Reshaping a nanobody for a helical bacterial protein, one variant at a time

The target is HPY66_3350, a protein from Bacillota whose family, UPF0342, still carries the label "uncharacterised". The sequence used here may be only one domain of it.

Target sequence: MNPYDIAHQLARTLKDSPEYKEYRELKKVVDADEEKKKIVEDFRKKQYELQTMKAMGQDIGEGEMEKLHYLYNLASMDENIKSLIRAEQRLGQLLTDIYKIIGDALKPEEQI

The binder is a nanobody, a single antibody domain that reaches its target mainly through three loops, CDR1, CDR2 and CDR3. Its residues are numbered straight along the chain, not by an antibody scheme.

Starting nanobody: EVQLVESGGGLVQAGGSLRLSCVASGITLSDNILAWYRQPPGNERDWVATIFFLLTFYADSVKGRFTVSRDNAKNTLYLQMNSLEPEDTATYYCWDPENQIWGQGTLVTVSS

Modelled complex:
């Protein structure tokens, strides 16, 4: 069995996972409301910006943190938005765990 | 009753260390975002530190001296403050933006 066949099986398993199904259901609910959809998009954009700035070694200013806090506060006013953000986190963690399994298996044997 | 209660404040000499705790009751602290703010006497509340997923961010004035962390098993947010200066004198508050709740504050006084 070659790696591409197993990768396709993994992709099917991920699409059937509780994490992905919960994410999809919540995303449908949130995306049906344009105001809520925009809140989540603004939150995701800010999250990505901060992760990128941190990875590049850039200082994060007080203004950027206040904006992040505001977006979380706004998102918390709706239970569906709040649940969607948490569902995305859980799905992201599942994918991170899978990538770590692959990465650990492919590392050259060396001192720990 | 849902509340955040800070503790660990007090009088400390310049160069000293203090560890603040923020314990949540009636609610579970956010897994996603938690922050520390401080209000110097007669001044506005200023951002100090944020823990955002696995990332930590600090105001320039405390960077290198303060460390934010959390213990999910104890439902507690911490702020380790080292190399304290008189300018760090303030009431310190914890903030959970996702759950929209502030703590009551704990006073830190740093003498020269």
């Amino acid at each position: 069995m070659n790696p591409y066949d197993i990768a396709h099986q993994l992709a099917r398993t991920l699409k059937d996972s509780p994490e992905y199904k919960e994410y999809r259901e919540l995303k449908k609910v949130v995306d049906a409301d344009e105001e809520k959809k925009k809140i989540v998009e603004d939150f995701r954009k800010k999250q990505y910006e901060l992760q990128t700035m941190k990875a590049m070694g850039q200082d994060i200013g007080e203004g950027e943190m206040e904006k992040l806090h505001y977006l979380y506060n706004l998102a918390s006013m709706d239970e569906n938005i709040k649940s969607l953000i948490r569902a995305e986190q859980r799905l992201g963690q599942l994918l991170t765990d899978i990538y770590k399994i692959i990465g650990d298996a492919l590392k050259p044997e060396e001192q720990i | 009753e849902v509340q955040l209660v800070e503790s660990g404040g007090g009088l400390v000499q310049a160069g000293g260390s203090l560890r603040l705790s923020c314990v949540a009751s009636g609610i579970t602290l956010s897994d996603n975002i938690l922050a520390w703010y401080r209000q110097p006497p007669g001044n506005e509340r200023d951002w100090v530190a944020t823990i955002f997923f696995l990332l930590t961010f600090y105001a320039d004035s405390v960077k290198g001296r303060f460390t934010v962390s959390r213990d999910n098993a104890k439902n507690t947010l911490y702020l380790q403050m080292n190399s304290l200066e008189p300018e760090d004198t303030a009431t310190y508050y914890c903030w959970d933006p996702e759950n929209q709740i502030w703590g009551q504050g704990t006073l830190v006084t740093v003498s020269s």

The site is mostly helical, with a short loop at G57 to I60. It mixes greasy and aromatic residues (F43, L50, M65, L68, Y72, I85) with basic ones (K54, K82, R86, R90) and a few acids (D59, E62). In the starting model, the binder's CDR2 covers much of the greasy part, while E98 in CDR3 forms a salt bridge with the target's R86.

Every structure and every outcome below comes from computation; nothing has been measured in a laboratory. Each variant is compared with the baseline, meaning the best design so far.

Problem: Where does the D31F+F57S+Y58W+Q100V variant land relative to the baseline?

Solution: Below it, by prediction. F57, in CDR2, packs on the target's K54, I60 and M65, and Q100 in CDR3 packs on M77. D31 and Y58 only graze the target. The model finds no dependable pose for the variant. Small, polar serine probably suits the greasy patch under F57 poorly, but four replacements came together. The baseline stays.

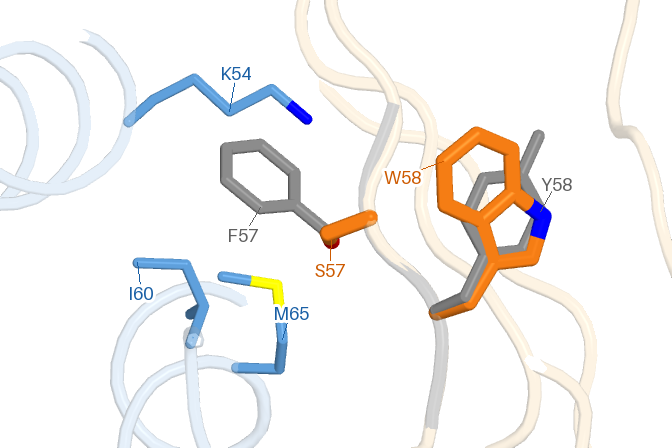
F57S and Y58W laid onto the earlier design's pose, old side chains gray, new ones orange, and target residues K54, I60 and M65 blue. In every panel, a dashed line is a polar contact in that particular model; a bond that most other predictions lack is treated as absent in the text.

Problem: Does the A35V+F52W+T56G+P97Q variant hold on to the target more tightly?

Solution: Seemingly not; its predicted grip loosens. F52 in CDR2 packs on the target's Q47, L68 and Y72, and T56 makes a backbone hydrogen bond to K54. A35 and P97 touch the target lightly. With no trustworthy pose for the variant, the contacts can't say which replacement hurts. None is kept.

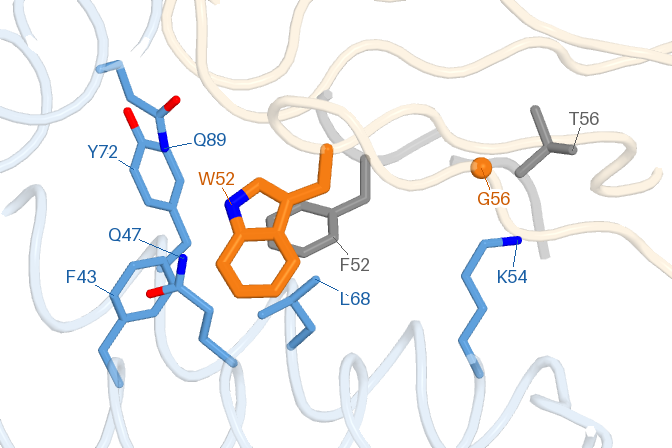
F52W and T56G, with target residues F43, Q47, K54, L68, Y72 and Q89.

Problem: How does D31S+A35G+F57M+N99Y affect this binder compared with the baseline?

Solution: It probably underperforms the baseline. F57 is the only one of the four with firm packing; D31, A35 and N99 sit at the edge of contact. Methionine is greasy but not aromatic, which may matter here, though the model again settles on no pose and the blame can't be divided. The baseline is unchanged.

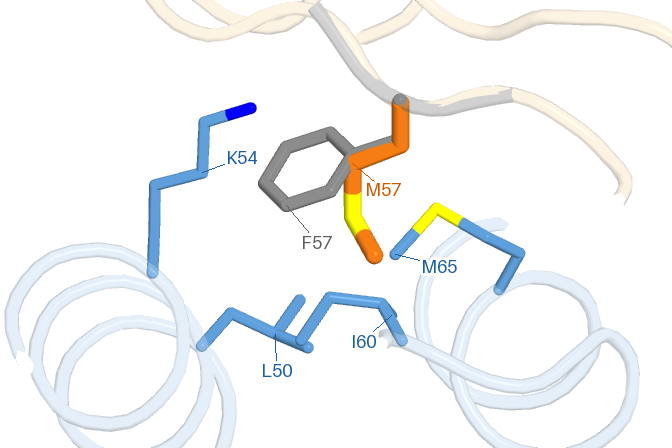
F57M laid onto the earlier design's pose, with target residues L50, K54, I60 and M65.

Problem: Where does the I33N+F52W variant land relative to the baseline?

Solution: Below it, the model predicts. I33, in CDR1, packs on the target's L68, H69 and Y72, next to the ground F52 covers. Asparagine puts a polar group where a greasy one sat, a likely handicap. No reliable pose emerges, so the effect of F52W stays hidden. Both replacements are dropped.

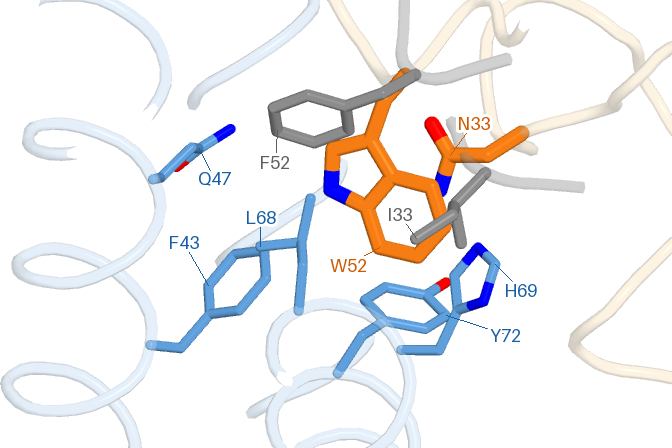
F52W and I33N, with target residues F43, Q47, L68, H69 and Y72.

Problem: Does the I33T+A35E+F52N+F57Y variant hold on to the target more tightly?

Solution: Seemingly not; its grip is predicted to weaken. Three of these positions, I33, F52 and F57, supply greasy packing, and A35 brushes the target's H69. All four replacements add polarity, and A35E adds a charge, which probably costs greasy contact. The pose is unreliable, so no single change can be singled out. The baseline stands.

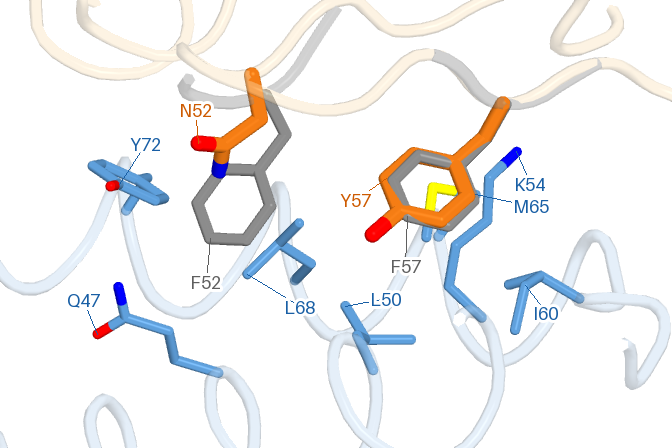
F57Y and F52N laid onto the earlier design's pose, with target residues Q47, L50, K54, I60, M65, L68 and Y72.

Problem: How does Y58F affect this binder compared with the baseline?

Solution: It probably matches the baseline. Y58 sits in CDR2 and just grazes the target's I60, and F58 does the same. The replacement removes only a hydroxyl group, which had no modelled contact with the target to lose. With nothing gained, the baseline keeps its tyrosine.

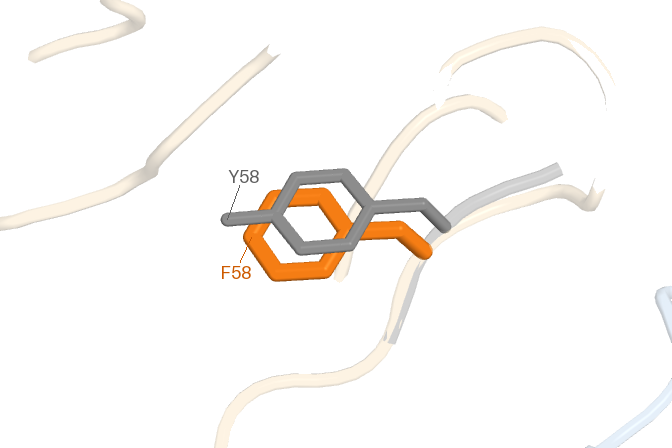
Y58F, with no target residue close enough to be drawn.

Problem: Where does the P97F variant land relative to the baseline?

Solution: Below it, by prediction. P97, in CDR3, lightly touches the target's H69, Y72, N73 and S76. This time the replacement is alone, so the drop belongs to it. Phenylalanine is much bulkier and may not fit there, but the model offers no firm pose to confirm that. P97 stays.

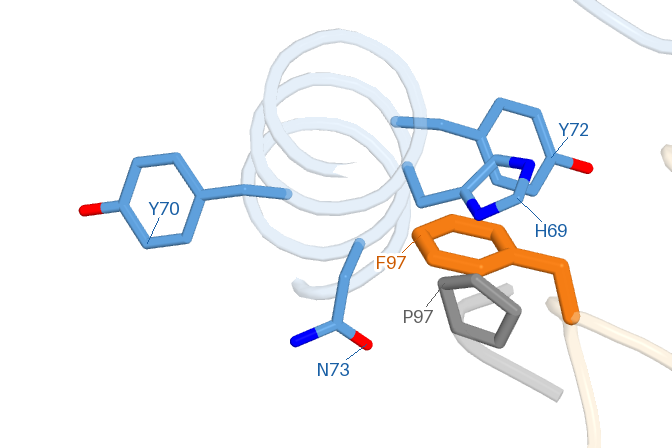
P97F, with target residues H69, Y70, Y72 and N73.

Problem: Does the F52W+L54I variant hold on to the target more tightly?

Solution: Seemingly yes, according to the model. W52 packs on the target's Q47, Q51 and L68, giving up Y72 but reaching Q51. Residue 54 has no steady target contact before or after. Elsewhere, I33 now packs on F43, while Y37 and W47 pack on E66. Tryptophan's larger aromatic surface probably helps, though L54I came with it. Both replacements join the baseline.

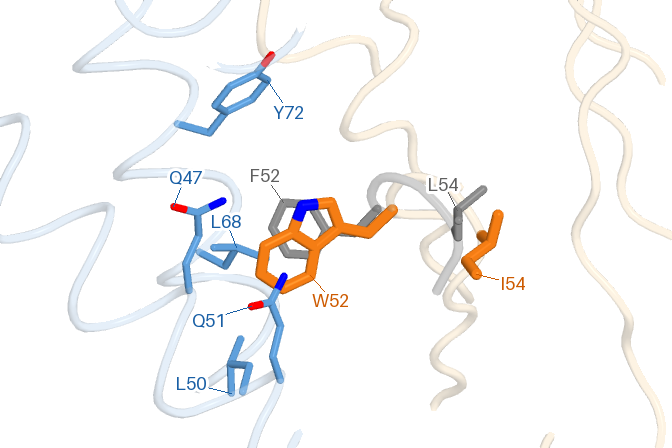
F52W and L54I, with target residues Q47, L50, Q51, L68 and Y72.

Problem: How does P97G affect this binder compared with the baseline?

Solution: It probably underperforms the baseline. In the new baseline, P97 packs on the target's Y72 and N73 and makes a backbone hydrogen bond to N73. G97 has no steady contact at all. Glycine has no side chain to pack with, the likeliest reason for the loss. New packing elsewhere, such as W52 on F43, doesn't make up for it. P97 remains.

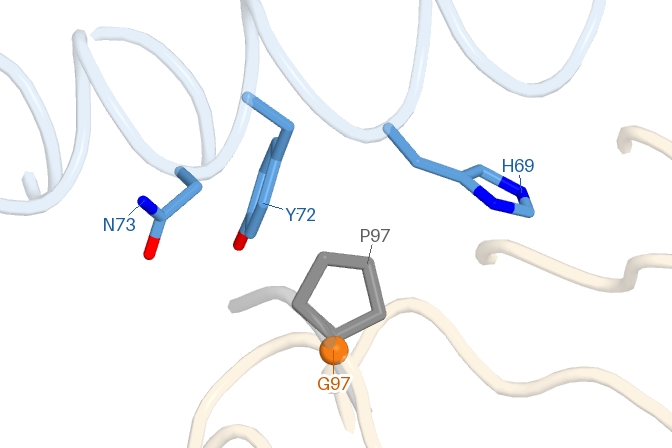
P97G, with target residues H69, Y72 and N73.

Problem: Where does the A35L variant land relative to the baseline?

Solution: Far below it, the model predicts. A35, at the end of CDR1, only brushes the target's H69, yet this lone replacement leaves no credible pose. Leucine is considerably larger than alanine, so crowding is a fair guess, but the contacts can't show it. The baseline keeps A35.

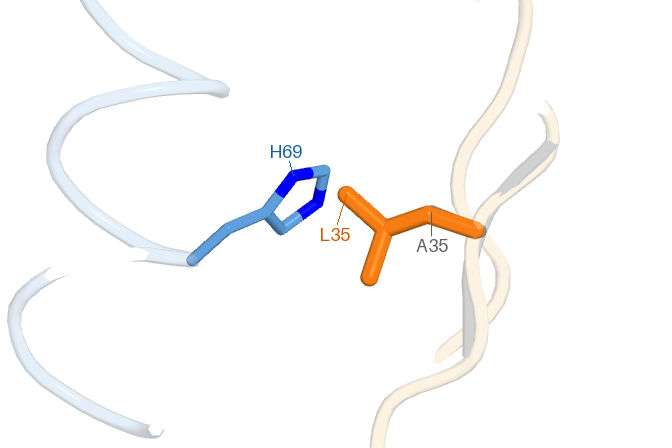
A35L laid onto the earlier design's pose, with target residue H69.

Problem: Does the F57W variant hold on to the target more tightly?

Solution: Seemingly yes, and by a wide predicted margin. F57 packs on the target's K54, I60 and M65; W57 keeps all three and adds L50 and L68. The pose shifts too, and D31 gains backbone hydrogen bonds to Y72 and R86, while a few contacts from N32, W47 and T50 disappear. The broader aromatic side chain probably covers more of this greasy patch. W57 enters the baseline.

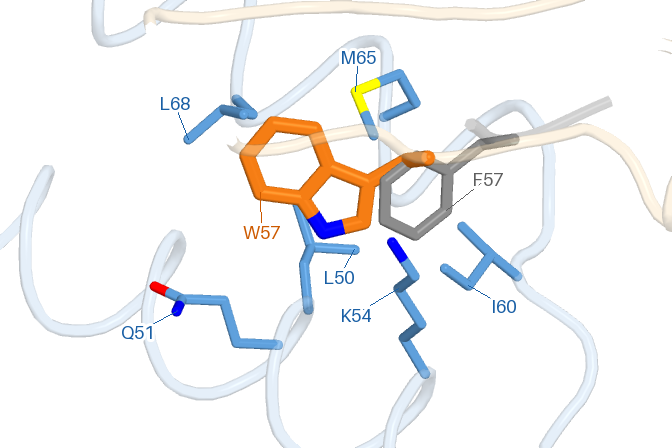
F57W, with target residues L50, Q51, K54, I60, M65 and L68.

Problem: How does N32W affect this binder compared with the baseline?

Solution: It probably underperforms the baseline, and badly. N32, in CDR1, hydrogen-bonds to the target's Y72 and R86. W32 packs on Y72 and Q89 instead, and neighbouring D31 trades its backbone hydrogen bonds to Y72 and R86 for a salt bridge with R86. The extra aromatic surface probably doesn't repay the lost hydrogen bonds. N32 stays.

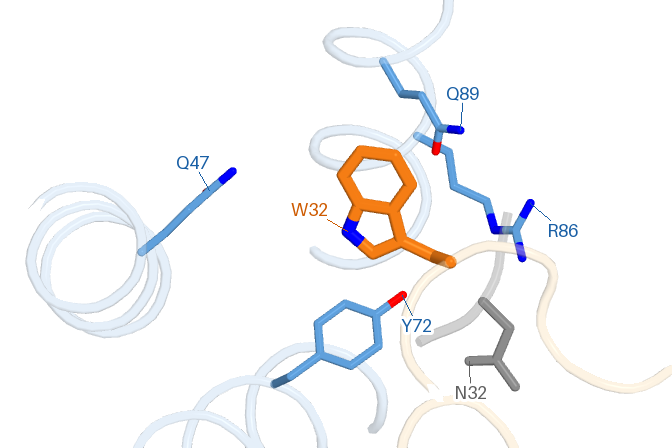
N32W, with target residues Q47, Y72, R86 and Q89.

Problem: Where does the D31S+T56E variant land relative to the baseline?

Solution: Below it, by prediction. D31 forms a salt bridge with the target's R90; S31 can't, though it still hydrogen-bonds to Y72 and R86. E56 keeps the backbone hydrogen bond to K54 but loses a second one. Losing an acid beside basic residues is a plausible cost, but the two changes aren't separated. Neither is adopted.

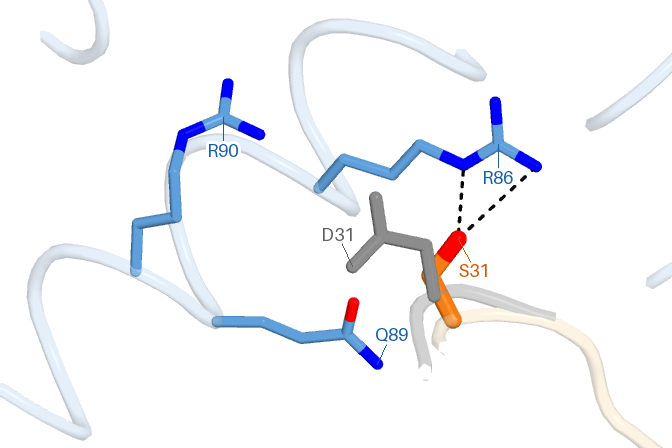
D31S, with target residues R86, Q89 and R90.

Problem: Does the W57V variant hold on to the target more tightly?

Solution: Seemingly not; its predicted grip loosens greatly. W57 packs on the target's L50, K54, I60, M65 and L68, while V57 reaches only I60 and M65. The pose shifts, and D31 loses its salt bridge with R90. Valine is greasy but small, probably too small to cover this patch. W57 stays.

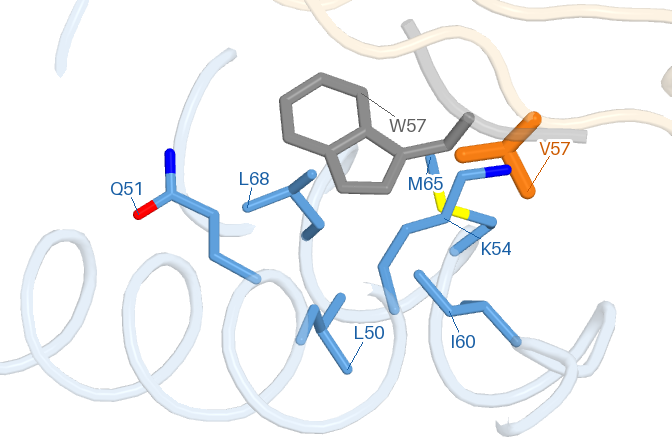
W57V, with target residues L50, Q51, K54, I60, M65 and L68.

Problem: How does I33P+W52F+W57F+E98Q affect this binder compared with the baseline?

Solution: It probably underperforms the baseline by a large margin. P33 keeps only Y72 of the target's F43, L68 and Y72. F52 loses I85 and Q89 but gains L68, and F57 loses L68. Q98, being uncharged, gives up E98's salt bridges with K82 and R86. Any of these losses may contribute, and the variant can't rank them. The baseline holds.

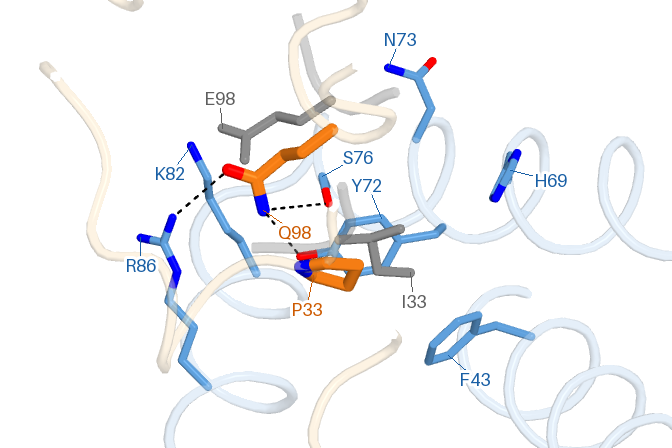
E98Q and I33P, with target residues F43, H69, Y72, N73, S76, K82 and R86.

Problem: Where does the L29V+S30E+I33M+P97A variant land relative to the baseline?

Solution: Above it, the model predicts. M33 packs on the same target residues as I33: F43, L68 and Y72. A97 packs on Y72 but drops the backbone hydrogen bond to N73. Residues 29 and 30 have no steady target contact in either design. D31 gains a salt bridge with R86, and L55 and W95 gain packing. The contacts don't reveal which replacement helps, so all four are carried forward together.

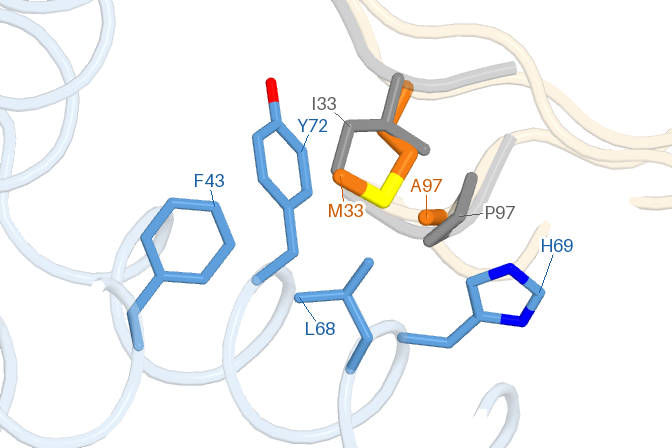
I33M and P97A, with target residues F43, L68, H69 and Y72.

Problem: Does the T50A+T56S variant hold on to the target more tightly?

Solution: Seemingly not; its modelled grip loosens. T50 packs on the target's M65 and hydrogen-bonds to H69; A50 merely grazes both. S56 keeps its backbone hydrogen bond to K54 but loses the other one. Alanine has no polar group with which to replace the bond to H69, a probable part of the cost. Both threonines stay.

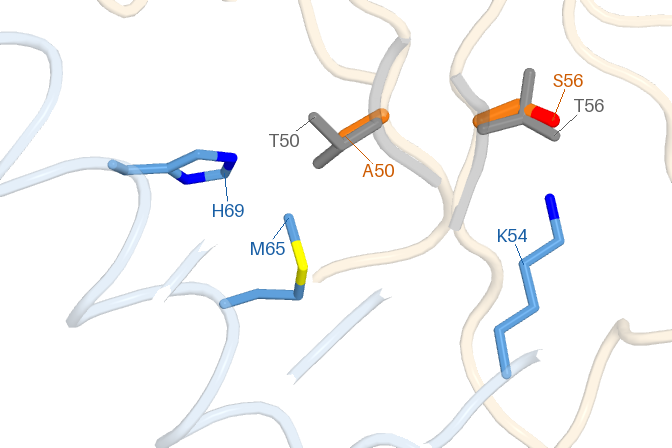
T50A and T56S, with target residues K54, M65 and H69.

The overall best is therefore the baseline carrying L29V, S30E, I33M, F52W, L54I, F57W and P97A. It is predicted to be far better than the starting nanobody.

Final nanobody: EVQLVESGGGLVQAGGSLRLSCVASGITVEDNMLAWYRQPPGNERDWVATIWFILTWYADSVKGRFTVSRDNAKNTLYLQMNSLEPEDTATYYCWDAENQIWGQGTLVTVSS

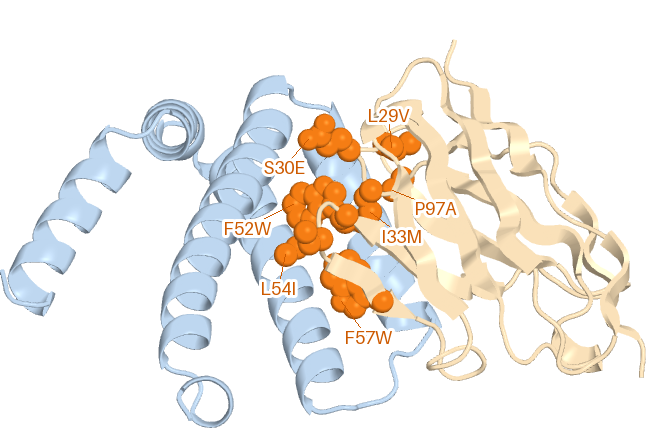
The whole final complex, target pale blue and binder pale orange, with the side chains that differ from the start as orange spheres.

What does this target want from a binder? The predictions favor a broad aromatic side chain at position 57, set against the target's L50, I60, M65 and L68. This is the clearest lesson: tryptophan wins alone, and valine loses alone. Position 52 also seems to favor tryptophan, though it never appears by itself. Position 33 appears to want a greasy side chain; isoleucine and methionine both serve, while the polar choices and proline appear only in losing groups.

Around the target's K82, R86 and R90, the predictions favor keeping the acids D31 and E98, with N32 beside them for its hydrogen bonding. T50 and T56 look worth keeping for their hydrogen bonds to H69 and K54, although their replacements were never tested alone.

Tight spots call for restraint. Leucine at 35 is predicted to be very costly, and no replacement there has helped. At 97, phenylalanine and glycine each lose alone, while alanine is tolerated within a winning group. Position 58 matters little to the choice between tyrosine and phenylalanine. Above all, avoid small or polar side chains on the greasy patch, and avoid giving up acids that face the basic one.